Engineer: The target is a four-helix bundle protein from Candidatus Jorgensenbacteria, possibly just one domain of it: MQNTIFKLSKYKQILNVASELLRAKEWSNNQEMFQASLERALGLVDLLLTDPKWQDNYYFLLVLREEISKVYVKKQSIADMLKVL

The starting binder is a nanobody, numbered sequentially along its chain: QVQLQESGGGLVQAGGSLRLSCATSTHLLSLKNMAWFRQAPGKEREFVAVLLVRLGLSDYANSVKNRFTISRDNAKNTVYLQMNSLKPEDTAVYYCAASRNIPQNFRVSDFDNWGQGTQVTVSS

Where does it sit?

Analyst: On a largely helical surface that includes the target's Tyr11, Lys12, Ile14 and Phe60, with Leu85 at the end of the chain. The binder approaches with its three loops, CDR1, CDR2 and CDR3. Every structure and outcome here is a model prediction, and none is an experimental measurement. Each trial is compared with the reference, the best design so far, which begins as the starting sequence.

Engineer: Weaker or stronger: the binder with Lys32Arg/Asp59Asn?

Analyst: Predicted to be far weaker. In the reference, Lys32 in CDR1 rests against the target's Leu85. Asp59 in CDR2 hydrogen-bonds to the target's Ser9, lies against Tyr11 and forms a salt bridge with Lys12. The variant has no reliable pose. Asparagine lacks the charge for that salt bridge, a plausible cause, but the two mutations cannot be separated.

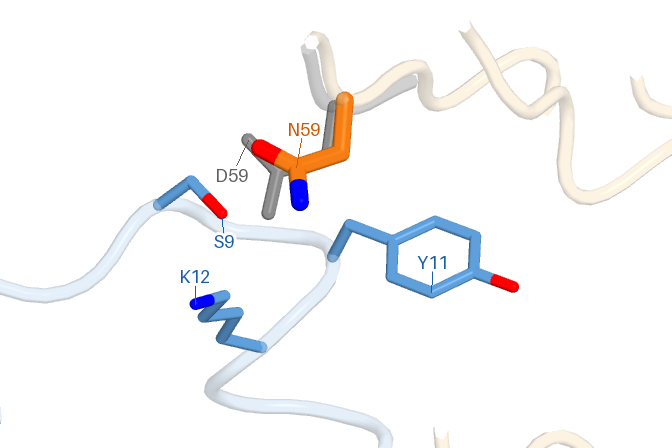
Asp59Asn near the target's Ser9, Tyr11 and Lys12, with the old side chain gray, the new one orange and target residues blue. Each close-up shows one of several predicted models, with close polar atoms joined by dashes; the text goes by what most predictions agree on, which may be fewer bonds.

Engineer: Does Lys32Leu/Leu55Phe give better affinity than the reference has?

Analyst: No, much poorer predicted affinity. Leu55 in CDR2 normally nestles against the target's Ile14 and Phe60. A rigid ring may fit badly there, while leucine at 32 removes a charged, flexible side chain beside the target's Leu85. With no dependable placement for the variant, either could be responsible.

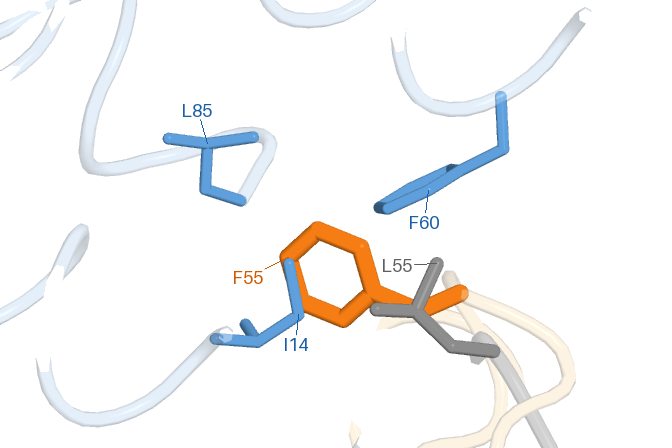
Leu55Phe beside the target's Ile14, Phe60 and Leu85.

Engineer: Does Val50Tyr/Leu52Val represent an improvement in binding?

Analyst: No, a large predicted regression. Both original CDR2 side chains lie against the target's Tyr11, and the variant finds no convincing position. Enlarging one and shortening the other may spoil the surface that receives the tyrosine ring.

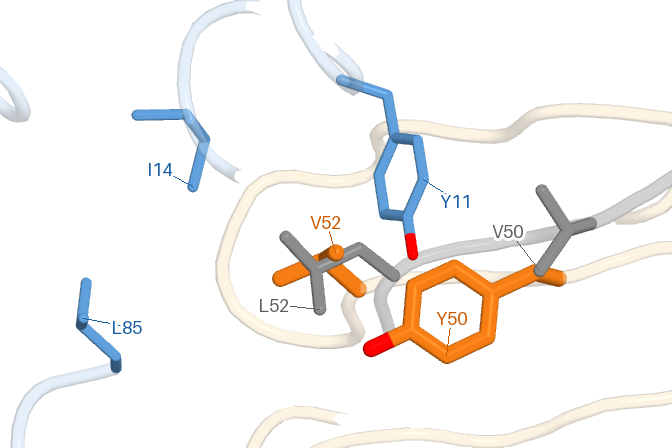
Val50Tyr and Leu52Val with the target's Tyr11, Ile14 and Leu85.

Engineer: What is the impact of Asp59Ile/Phe106Tyr on binding strength?

Analyst: Predicted binding strength falls sharply, and the pose becomes uncertain. Isoleucine can make neither Asp59's hydrogen bond nor its salt bridge. Phe106 in CDR3, which contacts the target's Tyr11 and Lys12, acquires a hydroxyl at the same time, so its share of the loss is unknown.

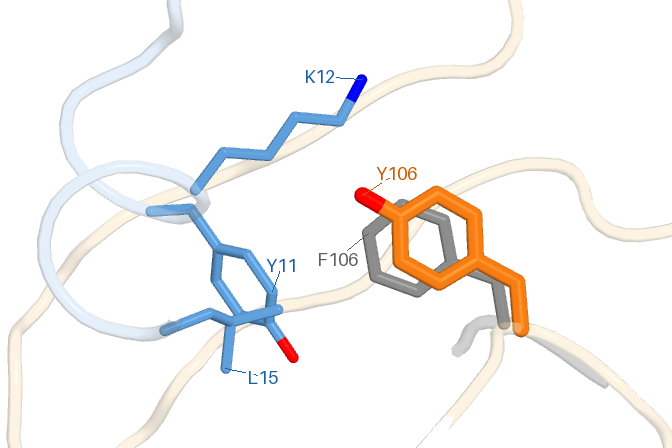
Phe106Tyr overlaid on the reference pose, near the target's Tyr11, Lys12 and Leu15.

Engineer: Is the Leu29Ser variant a stronger binder than the reference?

Analyst: No, it is predicted to be about equivalent. Neither leucine nor serine at this CDR1 position keeps steady contact with the target, which probably explains the tolerance. The binder's Arg54 gains a hydrogen bond to the backbone of the target's Val84, without evident benefit. The mutation is not kept.

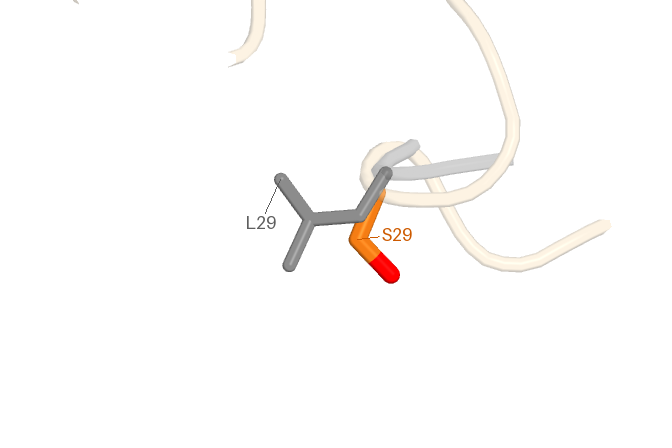
Leu29Ser, with no target residue close enough to be drawn.

Engineer: Is the effect of Leu55Glu on affinity positive, negative or null?

Analyst: Negative, in the prediction. Glutamate still reaches the target's Phe60 but gives up Ile14. Elsewhere, the binder's Ile102 loses touch with the target's Leu85, although Lys32 gains a hydrogen bond to that residue's backbone. A carboxylate is costly to strip of water, so it likely suits this greasy patch less well than leucine.

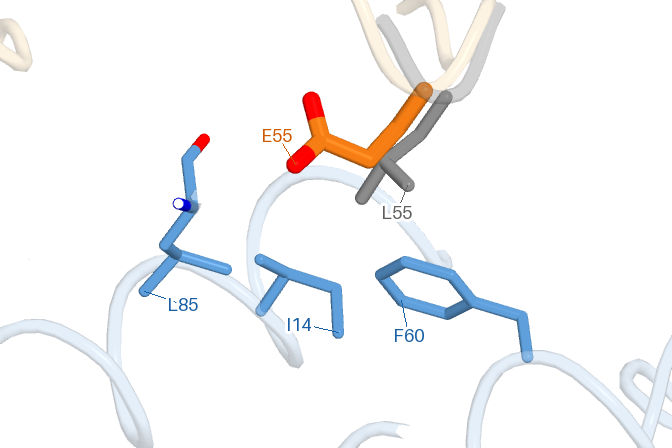
Leu55Glu beside the target's Ile14, Phe60 and Leu85.

Engineer: Does Arg54Tyr/Leu55Tyr make it weaker or stronger?

Analyst: Weaker, by the model. Arg54 in CDR2 leans on the target's Leu85, whereas Tyr54 only grazes Val84. Tyr55 touches the target's Phe60 and Leu85 but loses Ile14, and the binder's Lys32 gains a hydrogen bond to the target's Leu82 backbone. The rings seem to fit less snugly, though neither can be blamed individually.

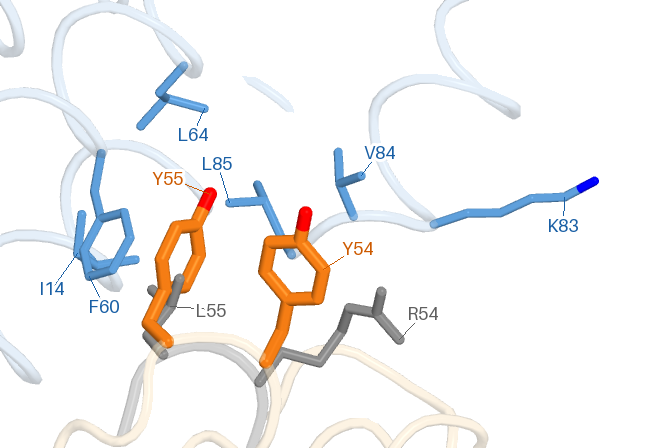
Arg54Tyr and Leu55Tyr among the target's Ile14, Phe60, Val84 and Leu85.

Engineer: Would Ser58Thr/Phe106Trp give better affinity than the reference?

Analyst: No, about equal predicted affinity. Ser58 in CDR2 brushes the target's Ser9 and Tyr11, and threonine brushes only Tyr11. Trp106 keeps phenylalanine's contacts with the target's Tyr11 and Lys12. There appears to be room for a larger ring but no new partner for it, and the reference stays.

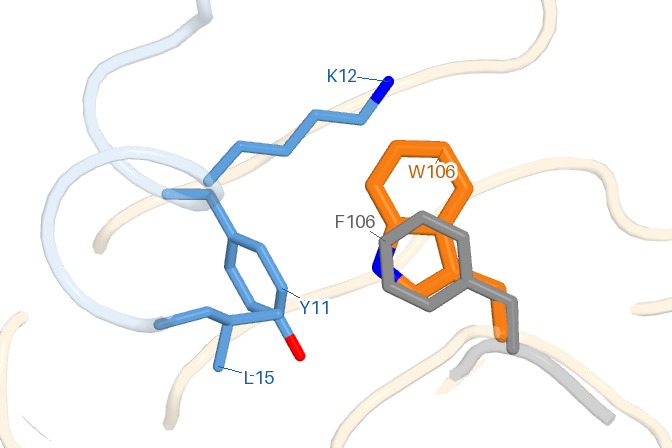
Phe106Trp near the target's Tyr11, Lys12 and Leu15.

Engineer: Is Asp59Ala an improvement?

Analyst: No, a severe predicted regression, with no trustworthy pose. This mutation isolates position 59. Alanine cannot hydrogen-bond to the target's Ser9 or pair with Lys12, and offers Tyr11 less surface. That suggests the aspartate anchors this design, and that losing it could be enough to explain the earlier Asn59 and Ile59 variants.

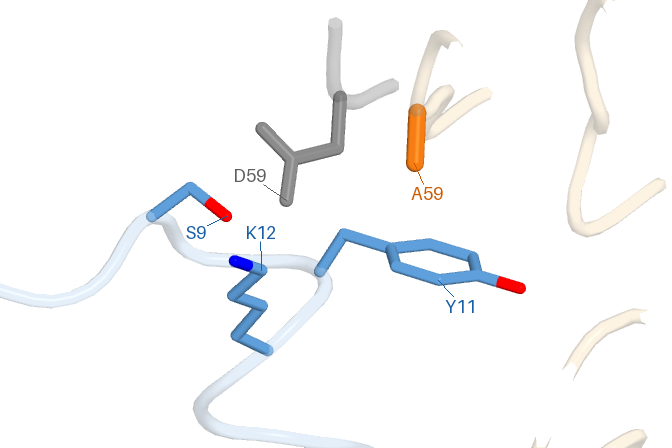
Asp59Ala near the target's Ser9, Tyr11 and Lys12.

Engineer: How does Leu57Tyr affect binding strength?

Analyst: Computed binding strength drops steeply. Leu57 in CDR2 sits against the target's Lys10 and Tyr11, while the tyrosine variant cannot be placed with confidence. The ring's bulk or its polar hydroxyl could be at fault, and this trial cannot tell them apart.

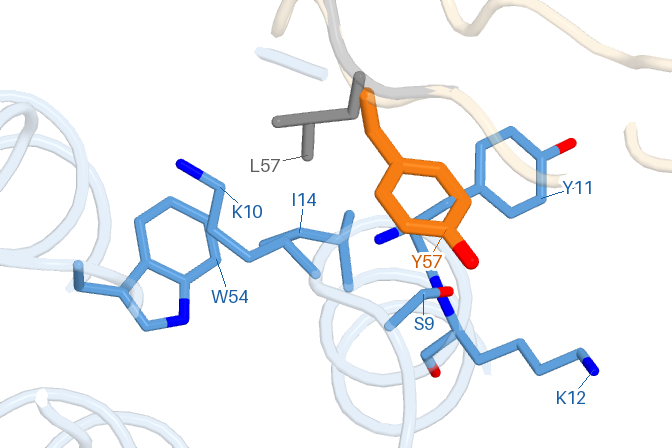
Leu57Tyr overlaid on the reference pose, near the target's Lys10, Tyr11, Ile14 and Trp54.

Engineer: Does Leu52Pro make a stronger binder than the reference?

Analyst: No, it is expected to be far weaker, and no clear pose emerges. Proline removes the side chain that reaches the target's Tyr11. It also restricts the backbone and lacks an amide hydrogen, so it may distort CDR2 as well.

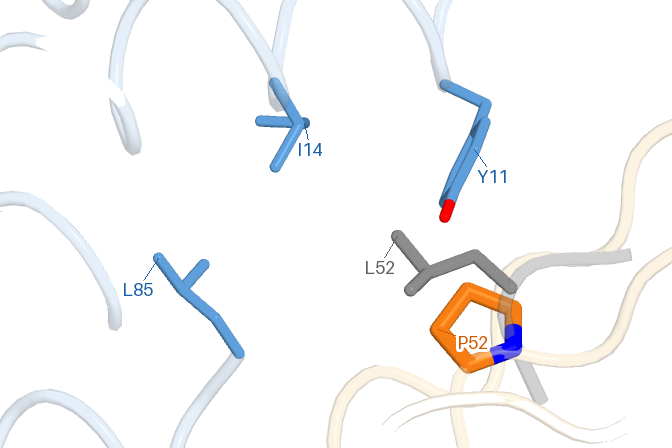
Leu52Pro with the target's Tyr11, Ile14 and Leu85.

Engineer: Positive, negative or null for affinity: Leu55Tyr/Asp59Arg?

Analyst: Strongly negative, as modelled, with the binder's position unresolved. Tyrosine replaces the leucine that contacts the target's Ile14 and Phe60, and arginine puts a positive charge where aspartate pairs with the target's Lys12. Repulsion would fit the other results at 59, but both mutations may contribute.

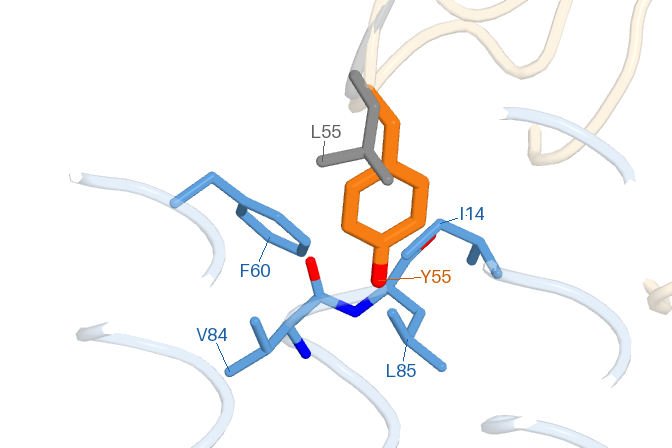
Leu55Tyr overlaid on the reference pose, beside the target's Ile14, Phe60, Val84 and Leu85.

Engineer: Is the binder weaker or stronger with Asn33Arg?

Analyst: Predicted to be stronger. Asn33 in CDR1 hydrogen-bonds to the target's Tyr11. Arginine keeps that bond, adds packing against the tyrosine and hydrogen-bonds to the backbone of the target's Leu85. Its length and several donor groups seem to let it bridge the two ends of the target chain. The binder's Lys32 also gains a hydrogen bond to the target's Leu82 backbone, and Arg54 settles against Val84. The Asn33Arg design becomes the reference.

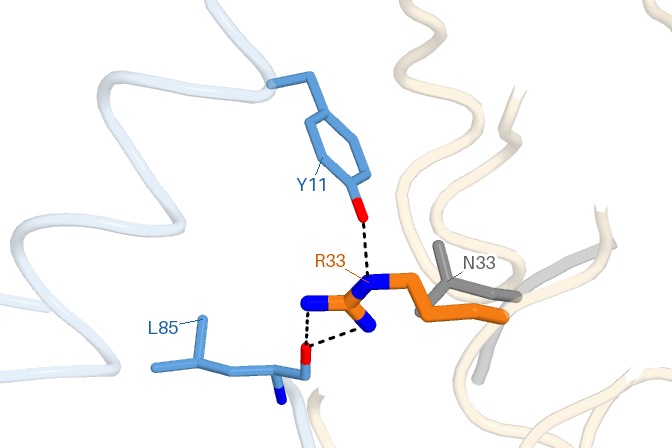
Asn33Arg with the target's Tyr11 and Leu85.

Engineer: Does adding Ile102Leu give better affinity than this reference has?

Analyst: No, poorer predicted affinity. Here Ile102 in CDR3 contacts the target's Ala18, Leu22 and Leu85, and leucine keeps only Leu85. The binder's Arg33 loses its Tyr11 packing and its bond to Leu85, and Lys32 loses a bond to the target's Lys83 backbone. Arg54 picks up that backbone and Leu85, apparently without compensating. The two isomers are equally large, so shape probably matters.

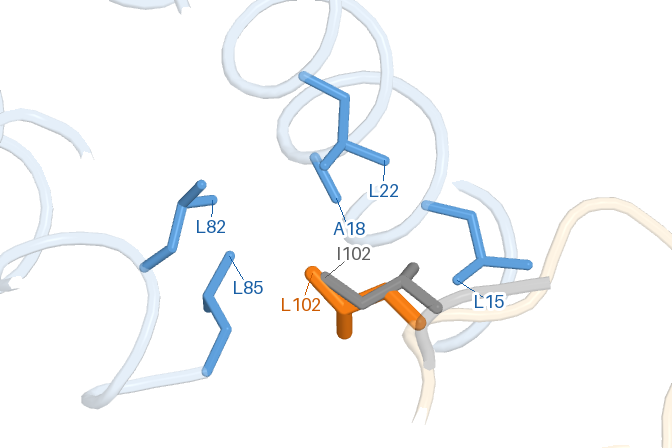
Ile102Leu near the target's Leu15, Ala18, Leu22 and Leu85.

Engineer: Does Ile102Phe/Gln104Tyr improve binding?

Analyst: No, the prediction is a regression. Phe102 keeps isoleucine's partners and adds the target's Leu15. Tyr104 trades glutamine's hydrogen bond to the target's Ser19 for packing on Ser19 and Leu22. The binder's Arg54 and Leu55 gain contact with Leu85 and Ile14 respectively, yet Arg33 again loses its Tyr11 packing and Leu85 bond. That shared loss may outweigh the added packing, though neither mutation is isolated.

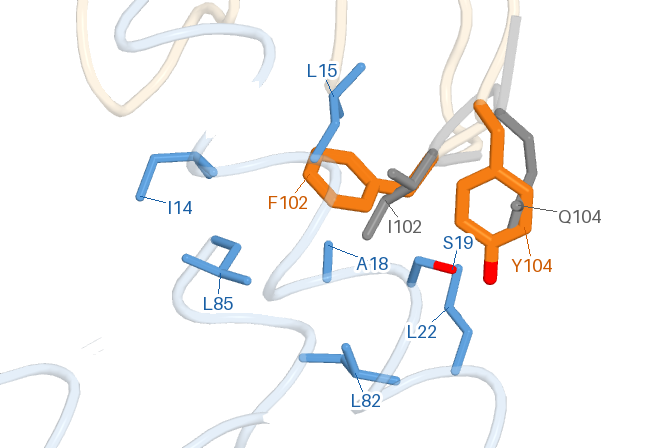
Ile102Phe and Gln104Tyr near the target's Leu15, Ala18, Ser19, Leu22 and Leu85.

Engineer: What does Leu57Phe/Ser58Asn do to binding strength?

Analyst: Predicted binding strength decreases greatly. In this reference, Leu57 contacts the target's Lys10, Tyr11 and Ile14, while Ser58 only skims Ser9 and Tyr11. The variant has no credible pose, so there are no new contacts to show which mutation is responsible.

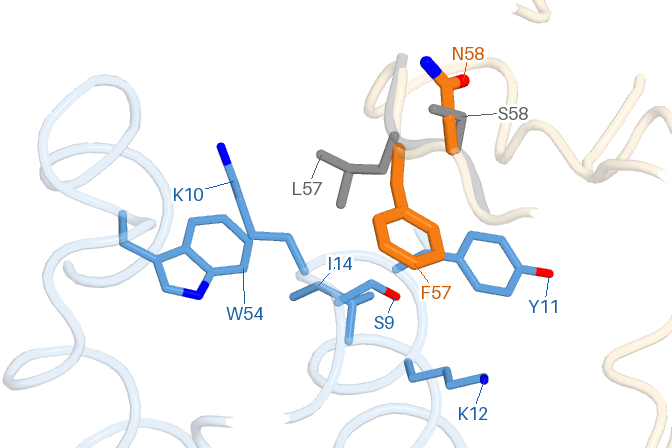
Leu57Phe and Ser58Asn overlaid on the reference pose, near the target's Ser9, Lys10, Tyr11 and Trp54.

Engineer: Is the Leu57Phe/Pro103Val variant a stronger binder than the reference?

Analyst: Yes, stronger in the prediction. Phe57 keeps the target's Lys10, Tyr11 and Ile14 and extends to the aromatic Trp54 and Phe60. In CDR3, Pro103 only grazes the target's Leu15, whereas Val103 hydrogen-bonds through its backbone to Tyr11, perhaps using the amide hydrogen that proline lacks. The binder's Leu55 gains the target's Val63 and Leu64, plus a backbone-to-backbone hydrogen bond with Val84. In exchange, Lys32 loses its bond to the target's Lys83, Val50 leaves Tyr11, and Asp59 loses its bond to Ser9.

Phe57 fares very differently beside Asn58, so its effect may depend on the accompanying mutation, and neither change earns the credit alone. Both are carried forward.

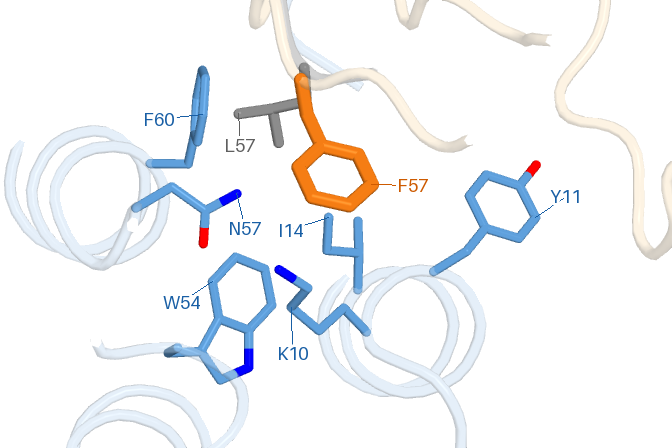
Leu57Phe, with the old binder overlaid on the new pose, among the target's Lys10, Tyr11, Ile14, Trp54 and Phe60.

Engineer: Which design is best overall?

Analyst: Asn33Arg/Leu57Phe/Pro103Val, which has a confident modelled interface and is predicted to bind far better than the start: QVQLQESGGGLVQAGGSLRLSCATSTHLLSLKRMAWFRQAPGKEREFVAVLLVRLGFSDYANSVKNRFTISRDNAKNTVYLQMNSLKPEDTAVYYCAASRNIVQNFRVSDFDNWGQGTQVTVSS

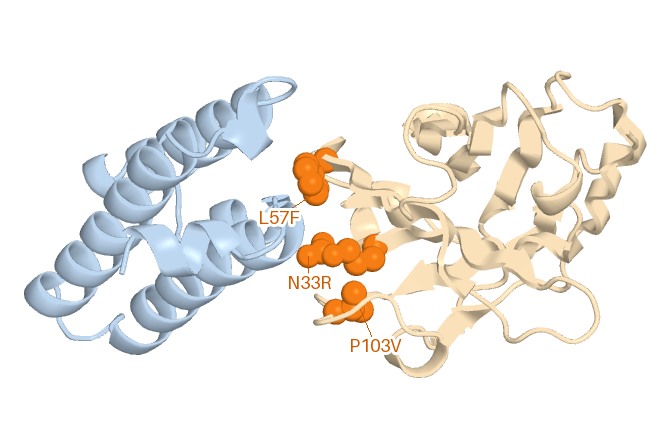
The whole final complex, with the target pale blue, the binder pale orange and side chains that differ from the start as orange spheres.

Engineer: What does this target want from a binder?

Analyst: The predictions favor enclosing the target's Tyr11 with hydrophobic side chains, namely the binder's Leu52, Phe57 and Phe106, while Arg33 and the Val103 backbone supply hydrogen bonds. They favor long hydrogen-bond donors at binder positions 32 and 33 to reach the backbone at the target's Leu82 and Leu85, with Arg54 and Ile102 packing along that chain end. Leucine at 55 suits the nonpolar patch around the target's Phe60, Val63 and Leu64. The target's Lys12 takes hydrogen bonds from the binder's Asn105 and the Gln104 backbone.

The predictions also favor keeping Asp59. Every variant replacing it fares far worse, although those trials use the starting design and it is not among the final design's main contacts. They argue against glutamate at 55, proline at 52, tyrosine at 57, and changes around 102 that loosen Arg33's hold. Variants with a ring at 55 also do poorly, though always alongside another mutation. Extra bulk is not favored for its own sake, and seems useful only where the existing bonds across the site largely survive.